# Exploring an antibody interface with a DUF2442 protein

The target was a bacterial DUF2442 domain-containing protein. The binding site lay mainly along its strands and combined acidic side chains with a small hydrophobic patch.

Target sequence: MGILALSADERVRDVRVSEDTLMVDLMDGRTISVPLVWYPRLFGGTAKQRSNWKVCAAGYGIHWPDLDEDLSTEGLLRGAPAPARSARRLTIRSRQRRKAR

Starting antibody Fv: VH: QVQLVQSGAEVKKPGSSVKVSCKASGGTFSYRTFSWVRQAPGQGLEYLGWIFANDGITKYNEKFKGRVTITADKSTSTAYMELSSLRSEDTAVYYCARPGSSSDGDSGPFRYWGQGTMVTVSS VL: DVVMTQSPLSLPVTLGQPASISCRSSQSLLLGNGNSALYWFQQRPGQSPRRLIYKASNRASGVPDRFSGSGSGTDFTLKISRVEAEDVGVYYCMQDLDFPFTFGQGTKLEIK

In silico complex, binder last:
């Protein structure tokens, strides 16, 4: 019987990056969608740089060579944005919403 | 360019713990993964696990059954590996390593290695 | 765990002659994009390992072109076209398809 249907598999199946969203499909059929602004190196990259991703860490990670960024699927599932507040400064349009870079 | 510098050799008694450090320079620490590998004298290479410095997520080789802990300190650009309940079989050189950072395709695992830290476990 | 098997384990070679090292995996290392999750490392005496080949056939930066990798799936080969004195050491294959990452036993290359 379909034993794979009964267990999680957090390995990456596919990645899609838009101007505002990072979407990651997992091998178990789940899709994670997170705000791109949580990952300032991705957000500050060009569309070409964002699209140039590679699976790493035996499927449990995503690497962007042009941006030198590694994200784990477990971290994405936990909602663990990039650590530096300075990275959020790139997203602020007004003083009230801006975070210093 | 990227350099990984590890802490010095250690001599430990069975049942104790050891914590090895790996300080990174010449690259981006906070956004990368770091791995630990060991090599017993005259033996091959054995993988211990990784950490994603960005979010602190780790994965460990089950062979060590919870004896290994990998951590990262972004403020000092330093990764650590702690091995507890030491046995004589844990006598080895311990290496840290990280993947490549170049967009030229040299981005796979274990591009950069530390110099190694000898840990000797003896009574 | 994926088992990586190297042969030979000991490889004496005359300077200037070719050398060939085989690596076999217990399961296919072929990825969806056509690459194989296979790497070769060199460890000179007293030194840390150095990555030679990534994704089965790509030379890492700074690796001389006398080193080449080939193979796909389960069978892989590292070749040295003309062995030099500095090539003495132990050579390891490794897979990163599945966790934990695993290495072959090593092939000790020596000059006869």
């Amino acid at each position: 019987m379909g034993i794979l249907a009964l267990s999680a598999d957090e390995r990456v199946r596919d990645v899609r990056v838009s101007e505002d969203t990072l979407m990651v499909d997992l091998m178990d059929g789940r899709t994670i969608s997170v705000p791109l602004v949580w990952y300032p190196r991705l957000f500050g990259g060009t569309a070409k740089q964002r699209s140039n991703w590679k699976v790493c860490a035996a499927g449990y990670g995503i690497h962007w060579p042009d941006l030198d960024e590694d994200l784990s699927t477990e971290g994405l599932l936990r909602g663990a944005p990039a650590p530096a507040r300075s990275a959020r400064r790139l997203t602020i349009r007004s003083r009230q919403r801006r975070k210093a870079r | 360019q990227v350099q990984l510098v590890q802490s010095g050799a250690e001599v430990k008694k069975p049942g104790s713990s050891v914590k090895v450090s790996c300080k990174a320079s010449g690259g981006t620490f906070s956004y990368r993964t770091f791995s630990w590998v060991r090599q017993a004298p005259g033996q091959g290479l054995e993988y211990l696990g990784w950490i994603f410095a960005n979010d602190g997520i780790t994965k460990y080789n089950e062979k060590f059954k919870g004896r290994v802990t990998i951590t990262a300190d972004k403020s000092t650009s330093t990764a650590y590996m702690e091995l507890s309940s030491l046995r004589s079989e844990d006598t080895a050189v311990y290496y840290c390593a990280r993947p490549g950072s170049s967009s030229d395709g040299d981005s796979g695992p274990f591009r950069y290695w530390g110099q190694g830290t000898m840990v000797t476990v003896s009574s | 765990d994926v088992v990586m098997t190297q042969s030979p384990l000991s490889l004496p070679v005359t300077l200037g002659q070719p050398a060939s090292i085989s690596c076999r995996s217990s399961q296919s290392l072929l990825l969806g994009n056509g690459n194989s999750a296979l790497y070769w490392f060199q460890q000179r005496p007293g030194q840390s390992p150095r990555r030679l080949i990534y994704k089965a056939s790509n030379r890492a930066s700074g690796v001389p072109d006398r080193f080449s990798g080939s193979g796909s799936g389960t069978d892989f080969t590292l070749k040295i076209s003309r062995v030099e004195a500095e090539d003495v050491g132990v050579y390891y294959c490794m897979q990163d398809l599945d966790f934990p990452f695993t290495f072959g036993q090593g092939t000790k290359l020596e000059i006869k």

Every structure and binding effect described here was computed rather than measured. Antibody residues carry H: for the heavy chain or L: for the light chain, and target residues have no prefix. Numbering is sequential along each chain.

At the start, CDR-H1 faced the acidic stretch from D68 to D70, where H:R32 formed salt bridges. In CDR-H2, H:W50 and H:F52 covered the patch around A57, while H:D55 hydrogen-bonded to S72.

## 1. H:F52P + H:S102G + L:L97N + L:D98N

Against this variant, the starting design held a large advantage in predicted binding and was retained. H:F52 had nestled against A57, G61 and D70 through S72, whereas the other replaced residues only grazed the target. The variant could not be placed reliably. Losing the broad aromatic ring to a backbone-constraining proline was the likeliest cause.

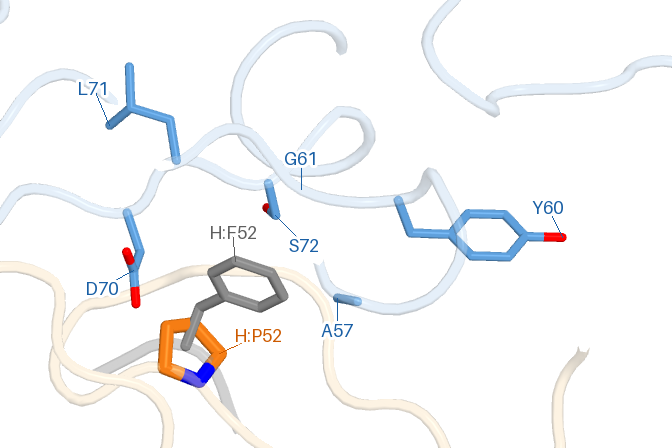
H:F52P overlaid on the earlier pose near A57, G61 and D70, with the old side chain gray, the new one orange and target residues blue. Here and below, any dashes link polar atoms that lie close in one sampled model; only those that persist from model to model count as bonds in the text.

## 2. H:D55E + H:I57V + H:S107D + H:G108N

Prediction classed this variant as strongly affinity-enhancing, and it became the best design so far. In CDR-H2, the longer H:E55 kept the hydrogen bond to S72 and also reached its backbone and L71. The smaller H:V57 stayed against S72 and E74 but let go of G75 and R78.

In CDR-H3, H:D107 turned a glancing contact into a salt bridge with K54 and a hydrogen bond to H63. H:N108, like the glycine before it, made no steady contact. The new polar contacts probably outweighed the loss of hydrogen bonds elsewhere to E69 and D70, though no replacement was tested alone.

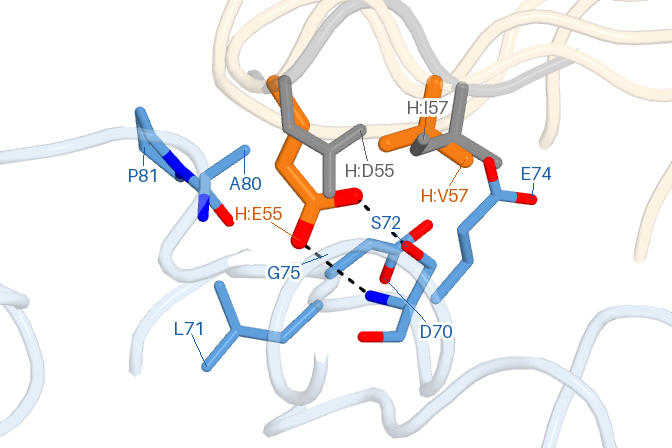
H:D55E and H:I57V beside target L71, S72 and E74.

## 3. H:F34I + H:V57I + H:D107S + H:N108G

This variant was dropped, with far worse predicted binding than variant 2. Restoring serine at H:107 removed the bonds to K54 and H63, while H:I57 regained R78. Neither H:34 nor H:108 steadily touched the target. The lost charge pair offered a plausible explanation, although shrinking H:F34 could also have unsettled CDR-H1.

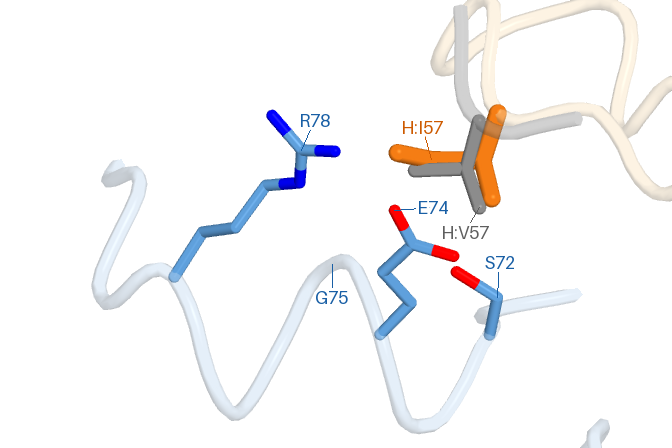
H:V57I near target S72, E74 and R78.

## 4. H:R32K + H:D107S

In this variant, the modelled bond with the target was far weaker than in variant 2. H:R32 had spanned H63, D68 and D70, but lysine managed only a salt bridge to D68. H:S107 still touched H63 but lost K54. Lysine preserves charge without arginine's broad hydrogen-bonding head, so both replacements may have contributed.

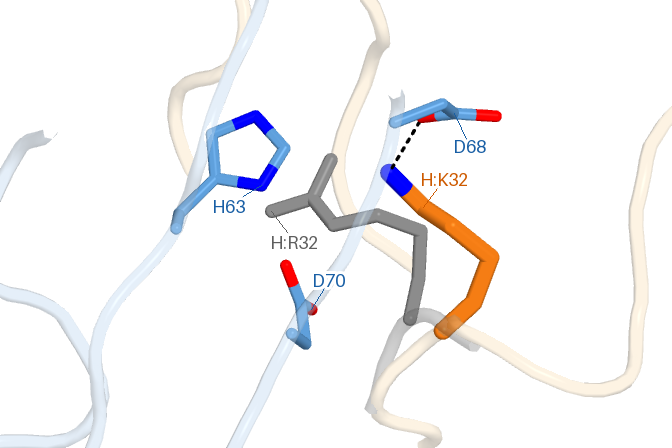
H:R32K beside target H63, D68 and D70.

## 5. H:T28K + H:E55Y

This variant was expected to bind far less tightly than variant 2. H:T28 in CDR-H1 had only brushed D68, while H:E55 had gripped S72. No dependable pose emerged, but a bulky tyrosine probably could not reproduce the carboxylate's hydrogen bonds.

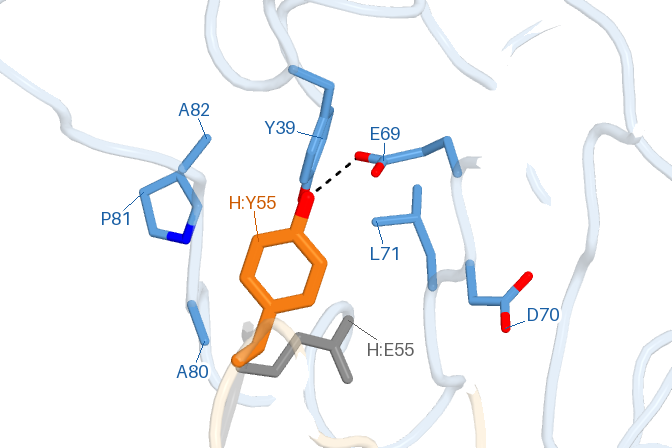
H:E55Y among target Y39, E69, L71 and P81.

## 6. H:W50L + H:E55I

With these replacements, the antibody was predicted to bind far worse than variant 2. Its placement was uncertain, leaving only the old contacts as clues. Leucine offered less surface than tryptophan for covering A57 and Y60, and an isoleucine side chain could not hydrogen-bond to S72.

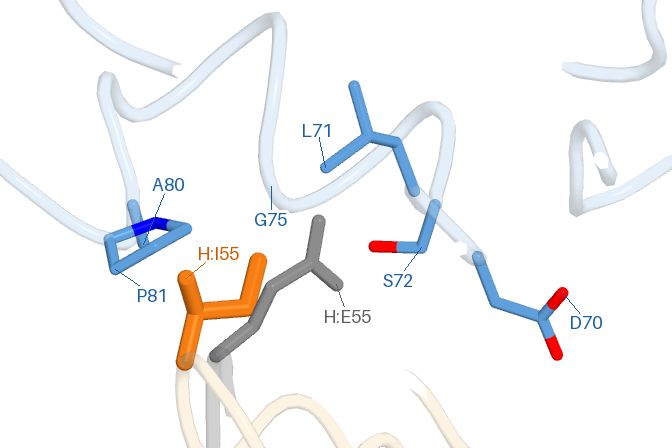
H:E55I overlaid on the earlier pose near target L71 and S72.

## 7. H:S30G + L:F99R

The predicted binding advantage went to variant 2 by a wide margin. H:S30 in CDR-H1 had hydrogen-bonded to D68, and L:F99 in CDR-L3 had lightly touched A58. Glycine removed the hydroxyl and may have loosened its loop, while arginine added charge near a nonpolar residue. Without a reliable pose, the cause remained open.

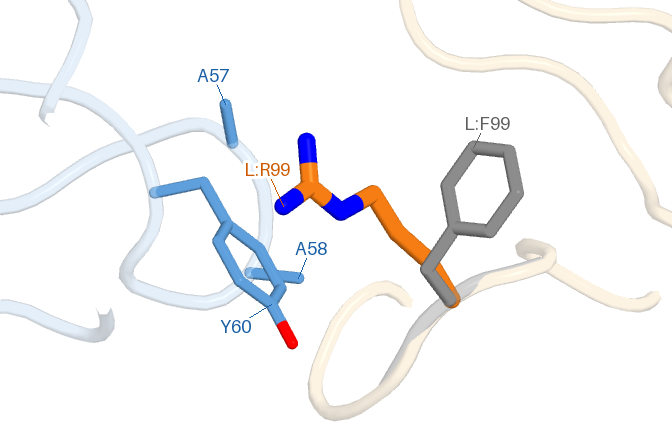
L:F99R overlaid on the earlier pose near target A57, A58 and Y60.

## 8. L:N35D + L:F101M

The computation classed this pair as strongly affinity-reducing, so variant 2 stayed. L:M101 settled against A57 and A58, which phenylalanine had only skimmed, and its CDR-L3 neighbours gained contacts with R11, A58 and Y60. Position L:35 in CDR-L1 made no steady contact before or after. The contacts did not explain the loss.

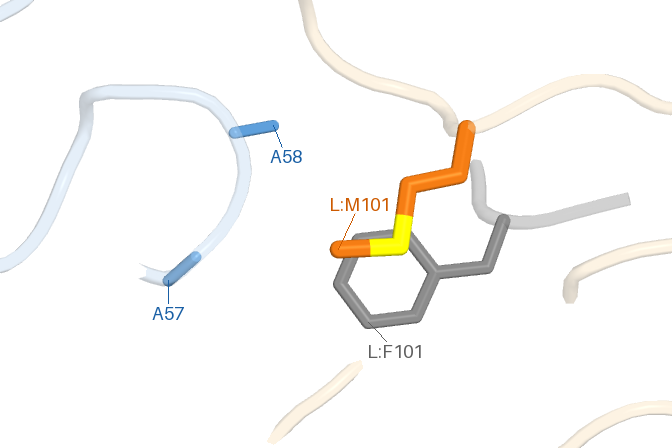
L:F101M beside target A57 and A58.

## 9. H:V57H + H:S101K

This variant was discarded, its computed binding far worse than that of variant 2. H:V57 had rested against S72 and E74, and H:S101 in CDR-H3 had grazed D68. Lysine might seem suited to that acid, yet no convincing pose resulted. Either larger side chain may have been hard to accommodate.

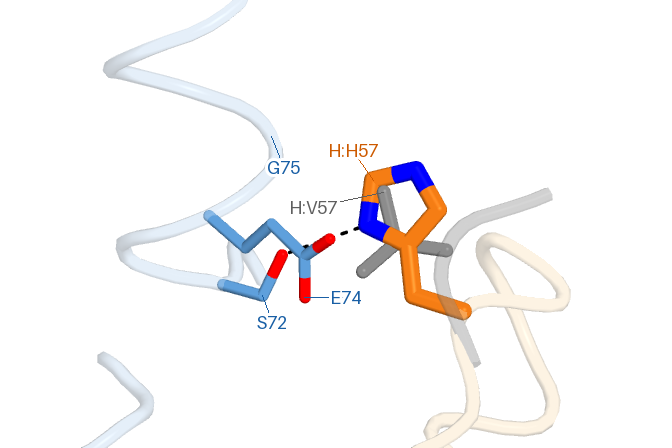
H:V57H near target S72, E74 and G75.

## 10. H:A53I + L:F101M

Here the predicted bond with the target was stronger than in variant 2, making this the best design so far. L:M101 turned a light touch on A58 into closer packing. Nearby, L:D96 met A58 and the L:L97 backbone hydrogen-bonded to R11. H:S101 gained a hydrogen bond to D68, while H:R32 lost its own to H63.

Position H:53 made no steady contact with either side chain, so any effect was probably indirect, perhaps through the shape of CDR-H2. Because L:F101M also appeared in variant 8, methionine alone did not guarantee a gain.

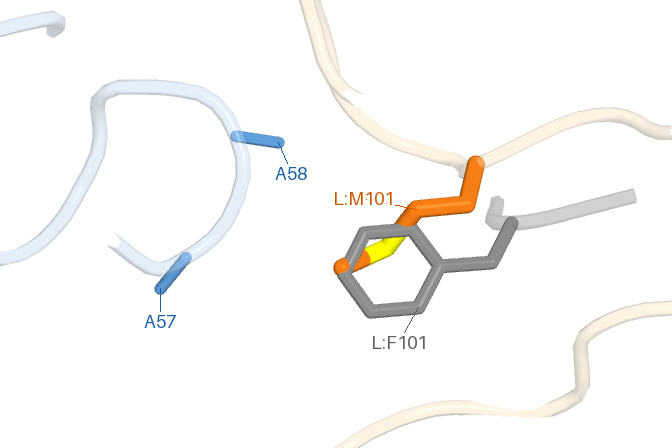
L:F101M with target A57 and A58.

## 11. H:Y31R + H:K59Y + H:S101R + H:S102F

This variant was expected to hold the target far less tightly than variant 10. H:Y31 had lain against R41 and E69, its backbone bonded to that of D70. Arginine paired with E69 but brought positive charge close to R41, a likely source of repulsion.

The pose shifted, and H:T28, H:R32 and the new H:R101 all lost their hold on D68. Added contacts from H:Y59 to S72 and E74, and from H:F102 to P65, apparently could not compensate.

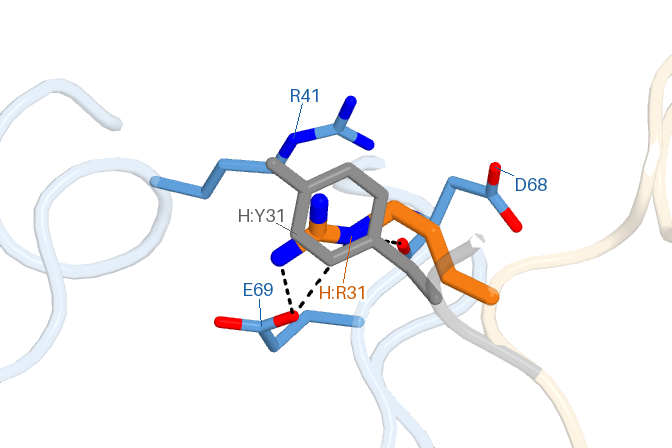
H:Y31R near target R41, D68 and E69.

## 12. H:R32K + H:E55Y

With this pair in place, modelled binding was far worse than in variant 10. Lysine again bridged only to D68, giving up H63 and D70. H:Y55 left S72 for a surface including Y39, E69 and P81. The CDR-H1 backbone also lost its hydrogen bonds to D70, suggesting that the new packing was a poor trade for that polar network.

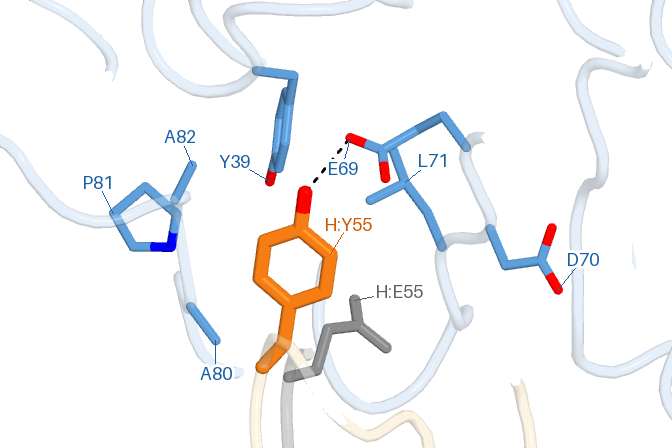
H:E55Y beside target Y39, E69, L71, P81 and A82.

## 13. H:R32T + L:F99R

Variant 10 kept a large predicted binding advantage over this pair. Short, neutral threonine lost the salt bridges to D68 and D70 and merely brushed A57 in a different pose. L:R99 still contacted Y60, as phenylalanine had, which made the missing heavy-chain arginine the likelier cause.

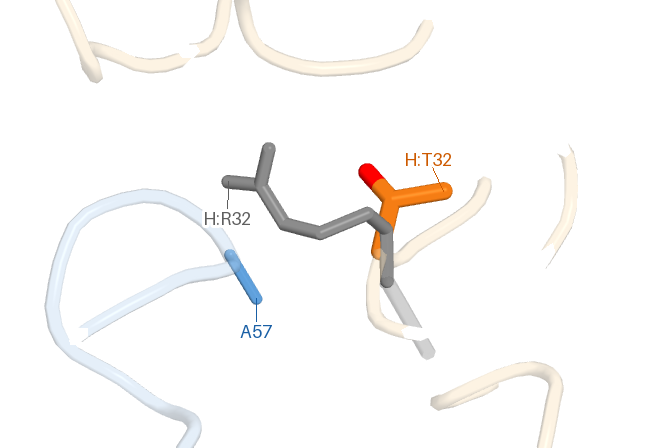
H:R32T near target A57, with the earlier antibody overlaid on the new pose.

## 14. H:R32D + H:F52L + H:V57H + L:D98Q

This set was predicted to be strongly affinity-reducing relative to variant 10, and it gave no trustworthy pose. H:R32D put an acid where D68 and D70 had met a positive charge, and L:D98Q removed the charge paired with R11. H:F52L gave up the central ring, while H:V57H added bulk beside E74. Any of these could have mattered.

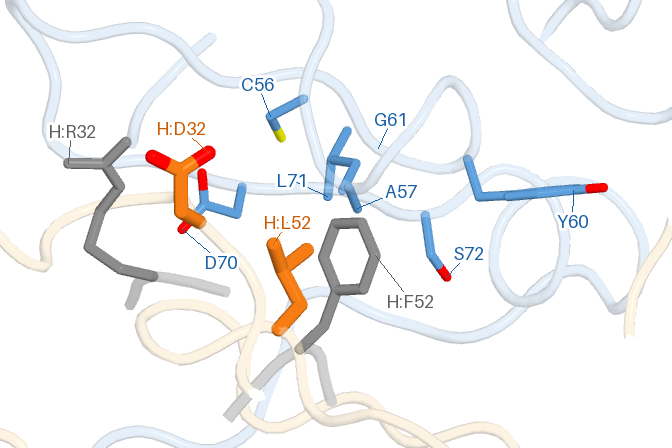
H:F52L and H:R32D near target A57, G61, D70 and S72.

## 15. H:R32Y + H:W50F + H:F52W + H:S101K

This variant was dropped for far worse predicted binding than variant 10. Tyrosine could not supply the salt bridges of H:R32, and lysine replaced the serine bonded to D68. Exchanging ring sizes at H:50 and H:52 may have spoiled the fit around A57, though the pose was too uncertain to tell.

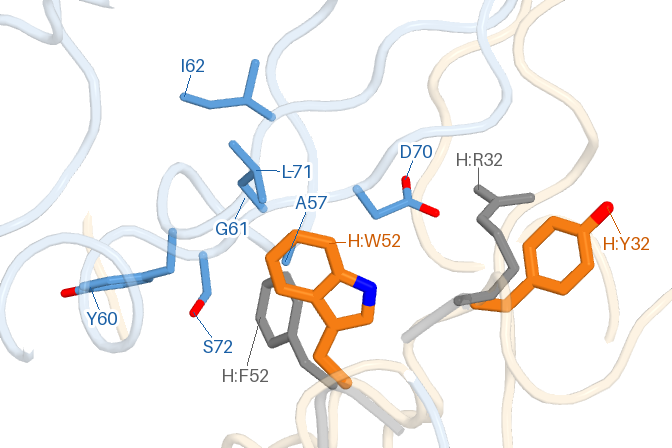
H:F52W and H:R32Y near target A57, Y60, G61 and D70.

## What this target wants from a binder

The overall best was variant 10, predicted to bind far better than the start, with a confidently modelled interface. It carried H:A53I + H:D55E + H:I57V + H:S107D + H:G108N + L:F101M.

Final sequences: VH: QVQLVQSGAEVKKPGSSVKVSCKASGGTFSYRTFSWVRQAPGQGLEYLGWIFINEGVTKYNEKFKGRVTITADKSTSTAYMELSSLRSEDTAVYYCARPGSSSDGDDNPFRYWGQGTMVTVSS VL: DVVMTQSPLSLPVTLGQPASISCRSSQSLLLGNGNSALYWFQQRPGQSPRRLIYKASNRASGVPDRFSGSGSGTDFTLKISRVEAEDVGVYYCMQDLDFPMTFGQGTKLEIK

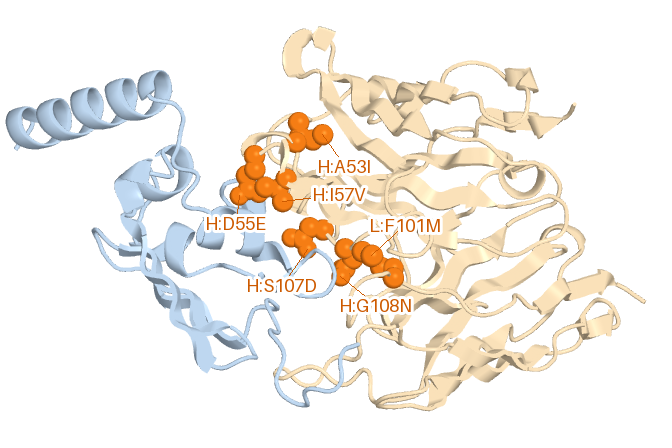
The final complex, with the target pale blue, the antibody pale orange and side chains that differ from the start as orange spheres.

Replacements always came in groups, so individual preferences remained inferences. The predictions favored matched charges: arginine at H:32 for D68 and D70, aspartate at H:107 for K54 and H63, and aspartate at L:98 for R11. They also favored glutamate at H:55 to reach S72, small hydroxyl side chains near D68, and a CDR-H1 backbone bonded to D70.

For packing, they favored tyrosine at H:31, tryptophan at H:50, phenylalanine at H:52 and compact valine at H:57. Methionine at L:101 suited A58 when accompanied by isoleucine at H:53.

The predictions argued against replacing H:R32, even with lysine, resizing the CDR-H2 rings, or putting tyrosine or isoleucine at H:55. They also disfavored variants adding positive charge beside R41 or at H:101, despite the acids nearby.